# Reading a nanobody interface with ribosomal protein uS9

The target is the small ribosomal subunit protein uS9 from Planctomycetota: MVAVKKDKINGDALGTGRRKSSIARVRVRAGSGKVTINRKPLEAYFVNDQDREAIVQTLESCSVREAVDVLVRVHGGGTTGQAGAVRMGLARALVSFNEEHFHTLRDGDFLTRDSRMKERKKPGLRGARRGVQFSKR

The starting binder is a 118-residue nanobody: QVQLQESGGGLVQAGGSLRLSCAASGSISNIVYMGWYRQAPGKEREFVAAILSGGFLNYADSVKGRFTISRDNAKNTVYLQMNSLKPEDTAVYYCAVIVYLGKSILYWGQGTQVTVSS

This is the structural model for those sequences.
Amino acid sequence: MVAVKKDKINGDALGTGRRKSSIARVRVRAGSGKVTINRKPLEAYFVNDQDREAIVQTLESCSVREAVDVLVRVHGGGTTGQAGAVRMGLARALVSFNEEHFHTLRDGDFLTRDSRMKERKKPGLRGARRGVQFSKR
Amino acid sequence: QVQLQESGGGLVQAGGSLRLSCAASGSISNIVYMGWYRQAPGKEREFVAAILSGGFLNYADSVKGRFTISRDNAKNTVYLQMNSLKPEDTAVYYCAVIVYLGKSILYWGQGTQVTVSS
Repeated sequence: MVAVKKDKINGDALGTGRRKSSIARVRVRAGSGKVTINRKPLEAYFVNDQDREAIVQTLESCSVREAVDVLVRVHGGGTTGQAGAVRMGLARALVSFNEEHFHTLRDGDFLTRDSRMKERKKPGLRGARRGVQFSKR
Repeated sequence: QVQLQESGGGLVQAGGSLRLSCAASGSISNIVYMGWYRQAPGKEREFVAAILSGGFLNYADSVKGRFTISRDNAKNTVYLQMNSLKPEDTAVYYCAVIVYLGKSILYWGQGTQVTVSS
């Protein structure tokens, strides 16, 4: 269950996301598709296409890419961790924006698939489990 | 499957008022967002006002205090009362509606012209 959280004064939909040491606080309000990260446009802050695409696709899955503005404060960690934190915070804010988005965001088959399947093995994911990485296809 | 019909546009002198309407029909049992946008020639479409889930109202800074958005749930109609109009408000005004039909779908109206003369 994702907590629904809105700013009591303006009704901005709020979401917080974390990834590694990165923390993102995301606000969503009605608007025209402007995404601002730490006072910079999305494209200026996240130069890596995959980081930007993940954020844009989250908005598009809820059909709000052109209907909301997104404001983000993010800190800590590197760029990849920050993008992950932002994506998580945005998804939570979109549920706060409209609770019906929960089903779309949870049921989205094929998270952005892409190419990041060859992520290096993370230290904390290899334990005594048969950490056989995801089976080959 | 959703039709949006805007009305209420026209020519008005600066300082005047207009009231826009957008009536939604079709597969509309779960409207979760109703808003107004505008686009002047040669410019990008910009946000004007919206009613969000939960009844929260959002306004662009350029229209706060002059424009009021409201809705009539029985008629599935959203209104934009525009007071103290300025020439800079001249644009085609579009209604936008998000309907939840197993997923959220954004619909746009065809637009209504508002022209504010000096």

The site brings together the target's loop around Asn10 and Gly11, the stretch from Arg29 to Ser32, the segment from Cys62 to Ala67, and the largely helical region from Phe97 to His101. The nanobody meets it with all three CDR loops and part of its framework. Numbering is sequential along each chain and follows no antibody scheme.

All structures and binding outcomes here are computed predictions, not measurements. Each variant is compared with the parent sequence, the best design up to that point.

## Tyr33→Leu and Gly102→Arg

Would this pair be a gain or a loss for binding? A predicted gain, and it becomes the parent sequence. In CDR1, Tyr33 packs against target Ala30, Ala67 and Phe97 and hydrogen-bonds to the Ala67 backbone, whereas leucine only grazes them. CDR3 position 102 brushes target Thr104 both before and after. Elsewhere, binder Val32 reaches target Phe97, and binder Asn58 and Tyr100 gain hydrogen bonds to the target backbone. Neither substitution's own contacts explain the gain.

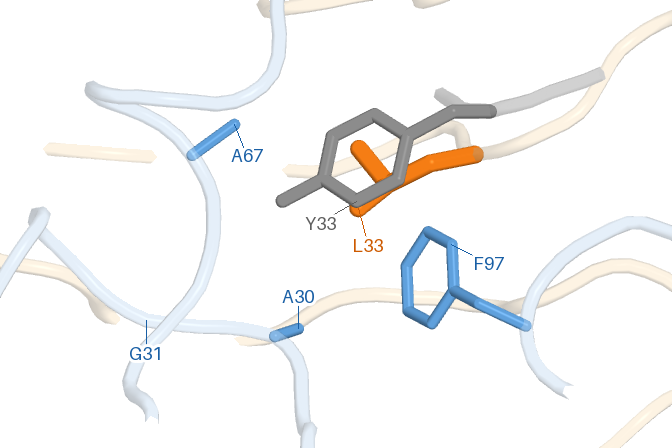
Tyr33→Leu beside target Ala30, Ala67 and Phe97, with the old side chain gray, the new one orange and target residues blue. In every panel, a dashed line is a polar contact in that particular model; a bond that most other predictions lack is treated as absent in the text.

## Gly54→Asn

How does binding shift, if at all, with Gly54→Asn? It is predicted to shift sharply downward. This CDR2 glycine has no steady contact, and asparagine merely brushes target Lys6. Binder Phe56 loses its packing on Lys6, and binder Asn58 its bond to target Asn10. The loop may need glycine's backbone freedom.

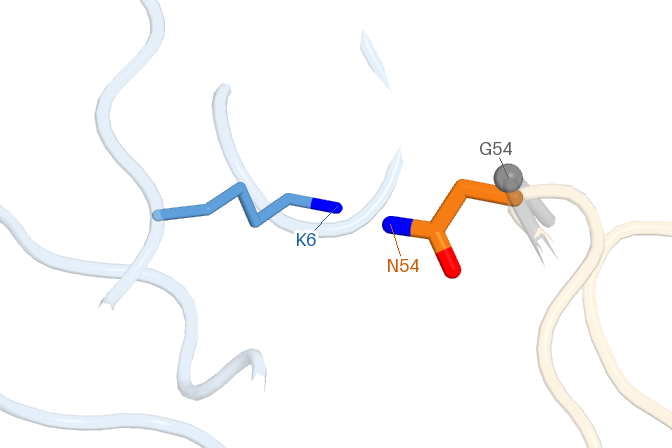
Gly54→Asn near target Lys6.

## Leu52→Tyr, Leu57→Ile and Ile98→Leu

What happens to binding in this variant? It goes up in the prediction, and all three substitutions are carried forward. In CDR2, Tyr52 keeps leucine's packing on target Phe97 and adds a hydrogen bond to the target's Ala30 backbone, while position 57 still only skims target Asn10. In CDR3, Leu98 settles against target Ala67 and Phe97, where isoleucine made little contact. A better-filled hydrophobic patch plausibly outweighs a few contacts lost elsewhere, though no single substitution can claim the credit.

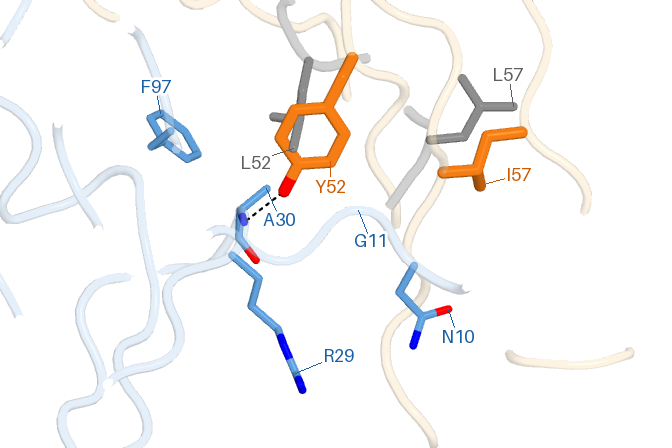
Leu52→Tyr and Leu57→Ile with target Asn10, Ala30 and Phe97.

## Ala50→Asp and Phe56→Leu

Are these two CDR2 substitutions a gain or a loss? A large predicted loss. In the parent sequence, Ala50 lies just against target Ala30, and Phe56 covers target Asn10 and Gly11. The variant cannot be placed reliably, so its contacts are unknown. Burying a charge and giving up a flat ring could both be costly.

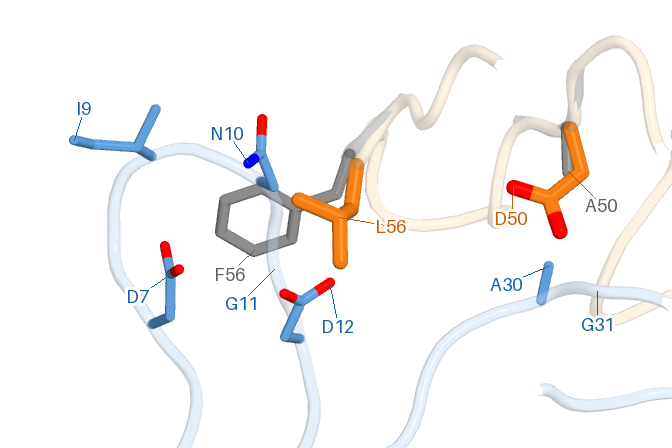
Ala50→Asp and Phe56→Leu laid onto the parent's pose, near target Asn10, Gly11 and Ala30.

## Tyr52→Phe, Phe56→Tyr and Asn58→Tyr

Which way does binding move with these three? Far downward, by prediction, and again no trustworthy binding arrangement emerges. Phenylalanine lacks the hydroxyl with which Tyr52 bonds to target Ala30. The other substitutions enlarge the ring on target Asn10 and Gly11 and add bulk beside target Arg29. Any of these might be responsible.

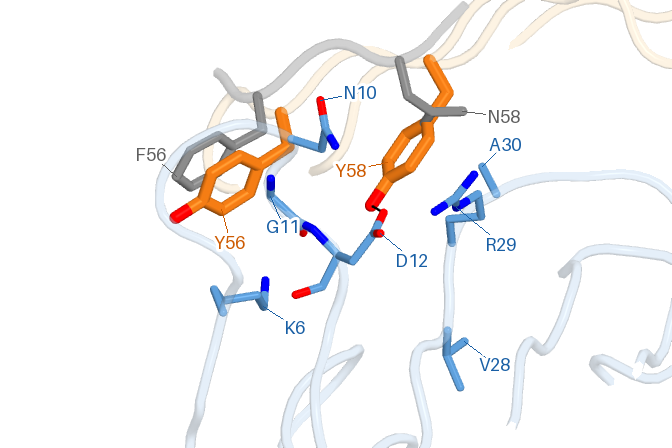
Phe56→Tyr and Asn58→Tyr near target Asn10, Gly11, Arg29 and Ala30.

## Leu33→Tyr

What happens when tyrosine returns to position 33? Predicted binding goes up, and this becomes the parent sequence. Leucine packs only on target Phe97, while tyrosine also reaches target Ala30 and restores the hydrogen bond to the Ala67 backbone. Its length and hydroxyl appear to suit this spot. A substitution inside a successful pair, as Tyr33→Leu was, need not itself be helpful.

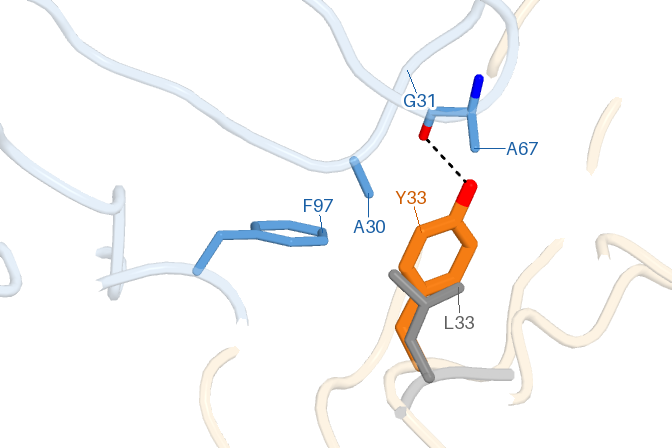
Leu33→Tyr among target Ala30, Ala67 and Phe97.

## Ala50→Trp

Would tryptophan here be a gain or a loss? A large predicted loss. It packs on target Arg29 and Ala30, where alanine made only slight contact, but the binder's framework Phe47 loses target Ala30 and Gly31. The new ring seems to displace an existing contact.

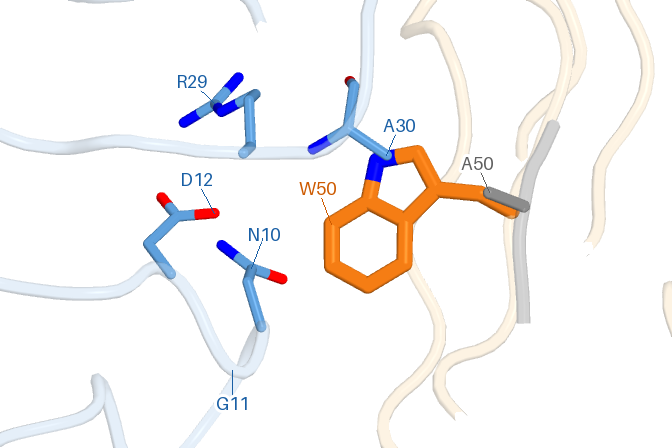
Ala50→Trp beside target Arg29 and Ala30.

## Tyr52→Phe, Ile57→Tyr and Ser104→Tyr

How does binding shift in this variant? Steeply downward, according to the prediction. Phe52 keeps its packing but loses the bond to target Ala30, and Tyr57 hardly engages the target. In CDR3, Ser104 rests on target Ser63, whereas tyrosine spreads across target Cys62, Ser63, Val64, Phe97 and Asn98. The binder changes position, and its Phe56 leaves target Lys8, Ile9 and Asn10. Extra contact at one edge may come at the other's expense.

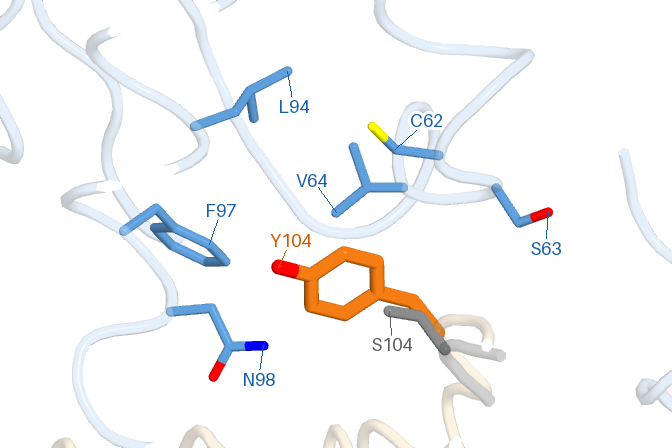
Ser104→Tyr with the old binder laid onto the new pose, beside target Cys62, Ser63, Val64 and Phe97.

## Tyr100→Arg

What does Tyr100→Arg do to binding? It is predicted to stay about put, so the parent sequence stands. This CDR3 tyrosine packs on target Glu100 and His101. Arginine packs on target Asn98 and Glu100, with no salt bridge evident despite the opposite charge. Contacts gained and lost elsewhere may roughly cancel.

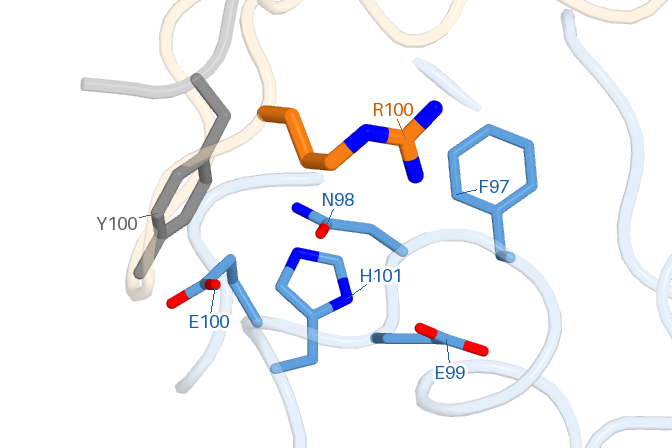
Tyr100→Arg beside target Asn98, Glu100 and His101.

## Tyr52→Leu and Phe56→Asn

Is this pair a gain or a loss? A predicted loss. Leu52 holds target Phe97 but gives up both the packing and the bond at target Ala30. The parent's Phe56 spans target Lys8 through Gly11, while asparagine touches only Gly11. The smaller side chains appear to cover too little.

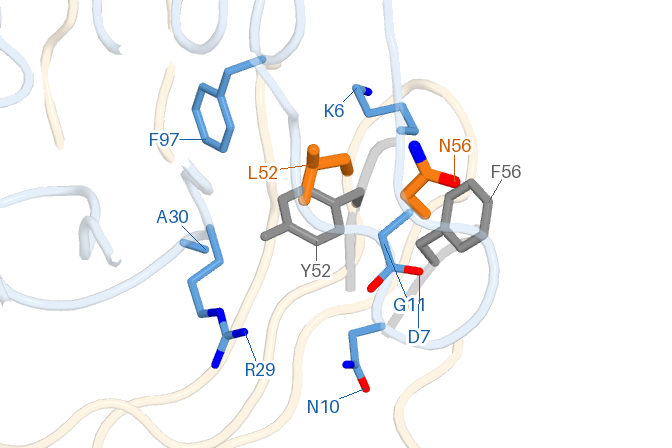
Tyr52→Leu and Phe56→Asn with target Asn10, Gly11, Ala30 and Phe97.

## Ala50→Thr and Leu98→Ile

Does binding shift with these substitutions? It is predicted to fall a long way, with no dependable placement of the binder. Both introduce branching next to the backbone. Threonine may crowd the space beside target Ala30, and isoleucine may miss leucine's fit against target Ala67 and Phe97.

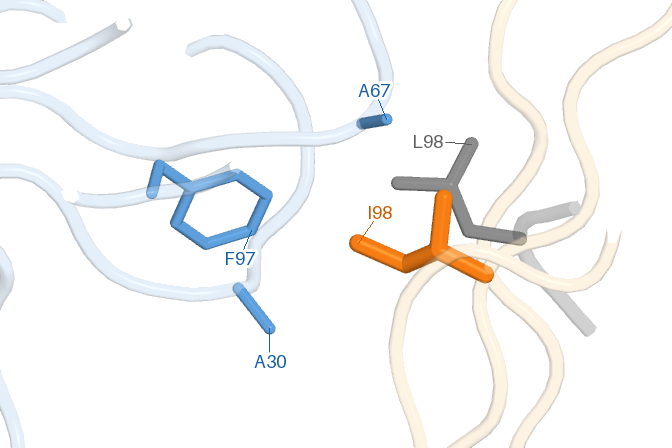
Leu98→Ile near target Ala30, Ala67 and Phe97.

## Tyr100→Phe

What happens to binding with phenylalanine here? It stays about level in the prediction, and the parent sequence is kept. Both rings pack on target Glu100 and His101, so this hydroxyl seems dispensable.

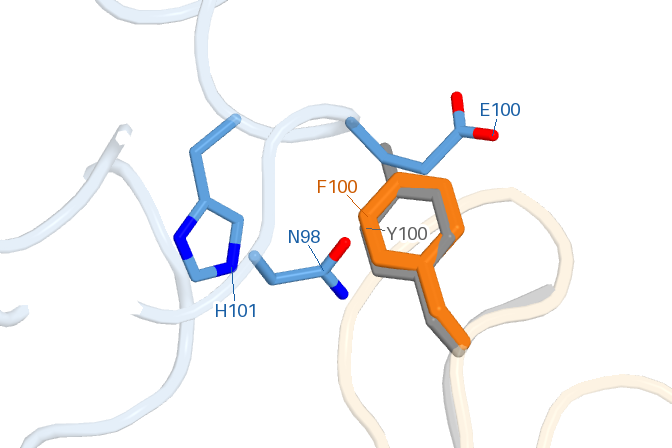
Tyr100→Phe beside target Glu100 and His101.

## Tyr33→Phe, Phe56→Tyr and Leu98→Phe

Would these three bring a gain or a loss? A predicted loss. Phe33 keeps its packing but cannot bond to target Ala67. Tyr56 loses target Lys8, while Phe98 adds target Val64 to leucine's contacts. The missing hydrogen bond is a plausible cause, though it is not tested alone.

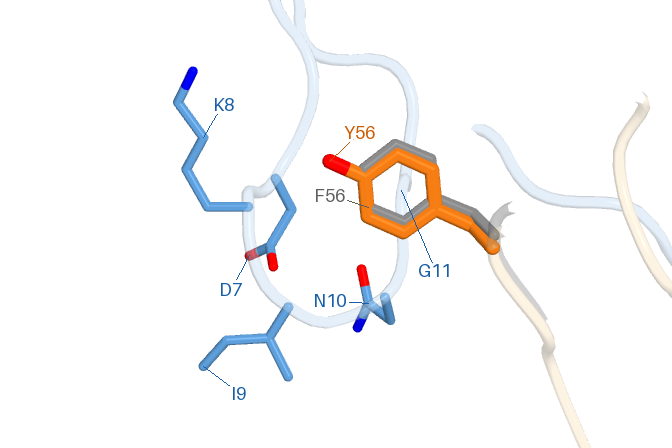
Phe56→Tyr along target Lys8, Ile9, Asn10 and Gly11.

## Ala50→Tyr and Tyr100→His

Where does binding go with this pair? Far downward, by prediction. His100 keeps target Glu100 but loses target His101. Tyr50 packs on target Ala30 and Gly31 and bonds to the Ala30 backbone, yet binder Phe47 loses both residues. The same displacement occurs with tryptophan, which casts suspicion on position 50.

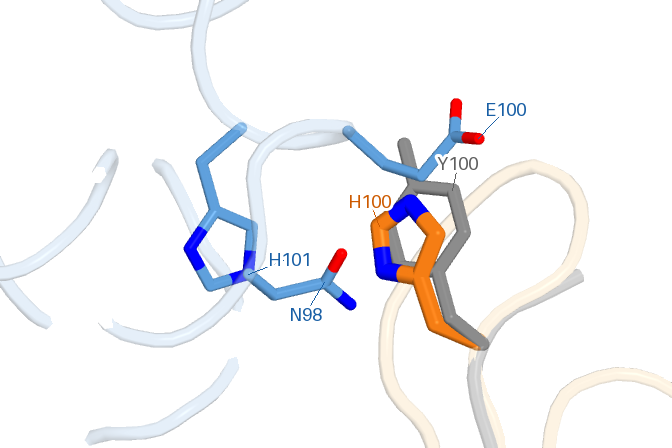
Tyr100→His beside target Glu100 and His101.

## Tyr52→Ile and Ile57→Phe

What becomes of binding here? It is predicted to drop sharply. Ile52 loses target Phe97 and the hydrogen bond, and only grazes target Ala30. Phe57, like isoleucine, just skims target Asn10, so it seems to offer nothing in return.

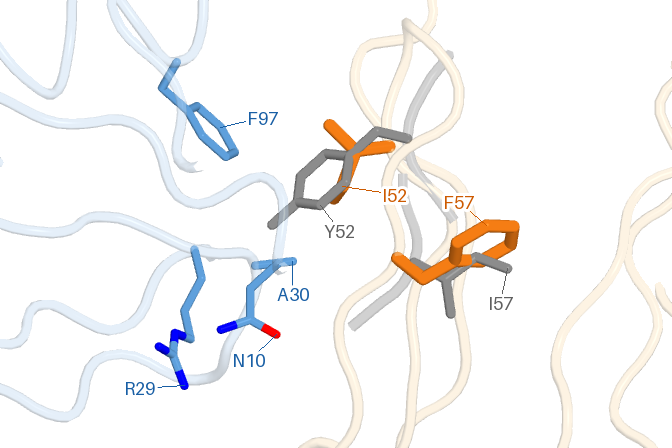
Tyr52→Ile and Ile57→Phe with target Asn10, Ala30 and Phe97.

## Asn58→His

Is histidine at this CDR2 position a gain or a loss? Neither, in the prediction, and the parent sequence stays. Asparagine's bond to the target's Ala30 backbone gives way to packing on target Arg29, apparently an even trade.

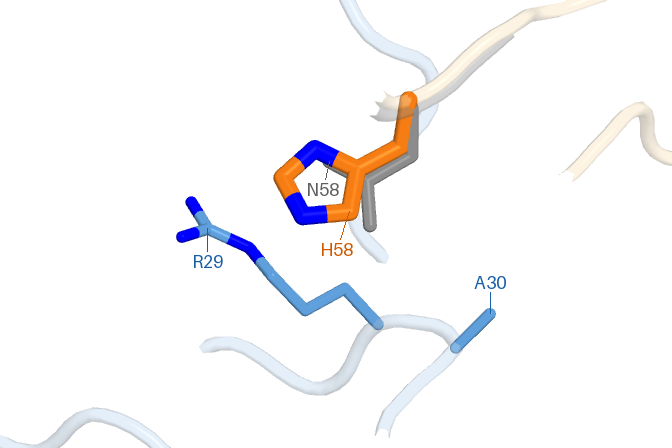
Asn58→His beside target Arg29 and Ala30.

## Val32→Ser, Tyr52→Leu and Asn58→Ile

How does binding respond to these three? It is predicted to shift downward. In CDR1, Ser32 keeps valine's contact with target Phe97 and adds a hydrogen bond to target Asn98. Leu52 leaves target Ala30 and Phe97 for Gly11, and Ile58 packs on target Asn10. Both of their bonds to the Ala30 backbone disappear, which may outweigh the additions.

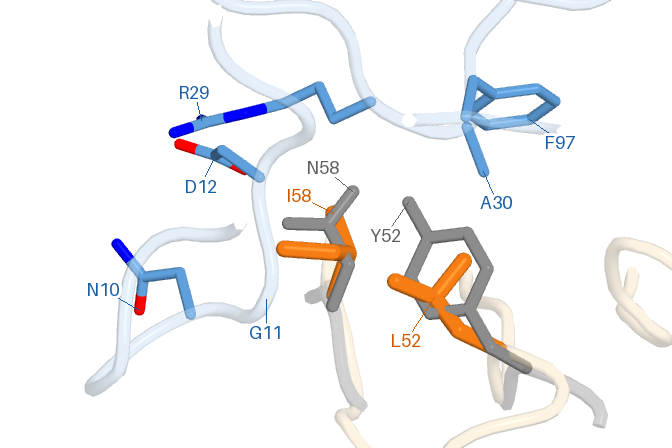
Tyr52→Leu and Asn58→Ile with target Asn10, Gly11, Ala30 and Phe97.

## Phe56→Tyr, Tyr100→Leu and Ser104→Tyr

What happens to binding in this variant? Predicted binding goes down a great deal. Tyr56 loses target Lys8, and Leu100 holds target His101 but not Glu100. Tyr104 again spreads over target Cys62, Ser63, Val64 and Phe97. Both variants containing it fare poorly, hinting at too much bulk, though each has other changes.

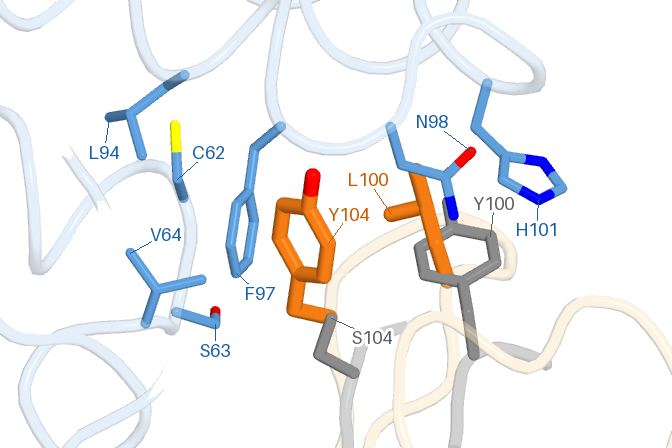
Tyr100→Leu and Ser104→Tyr with target Cys62, Ser63, Val64, Phe97 and His101.

## What this target wants from a binder

The best design is the Leu33→Tyr variant: QVQLQESGGGLVQAGGSLRLSCAASGSISNIVYMGWYRQAPGKEREFVAAIYSGGFINYADSVKGRFTISRDNAKNTVYLQMNSLKPEDTAVYYCAVLVYLRKSILYWGQGTQVTVSS

It differs from the start by Leu52→Tyr, Leu57→Ile, Ile98→Leu and Gly102→Arg. It is predicted to bind far better, and its interface is modelled with confidence.

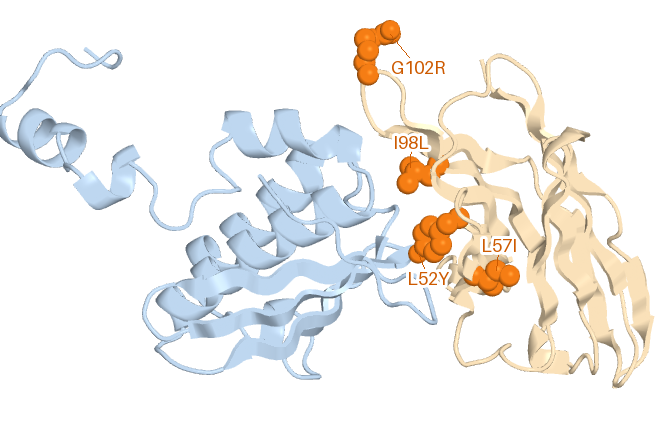
The final complex, with the target pale blue, the binder pale orange and side chains that differ from the start as orange spheres.

The predictions favor a hydrophobic cluster around target Ala30, Ala67 and Phe97, built from binder Val32, Tyr33, Tyr52, Leu98 and Leu106. Tyrosine suits binder positions 33 and 52, apparently by combining packing with a hydrogen bond to the target backbone. The evidence is most direct at 33. Framework Tyr37 and Phe47 cover target Ala30 through Ser32, and Phe56 lies along target Lys8 through Gly11, although its replacements are never tested alone.

The predictions also favor keeping binder Ala50 and Gly54 and, less certainly, a small Ser104. Position 100 tolerates tyrosine, phenylalanine or arginine, and position 58 asparagine or histidine. They argue against removing the hydroxyls at 33 and 52, and against added bulk that wins contacts locally while displacing Phe47 or Phe56.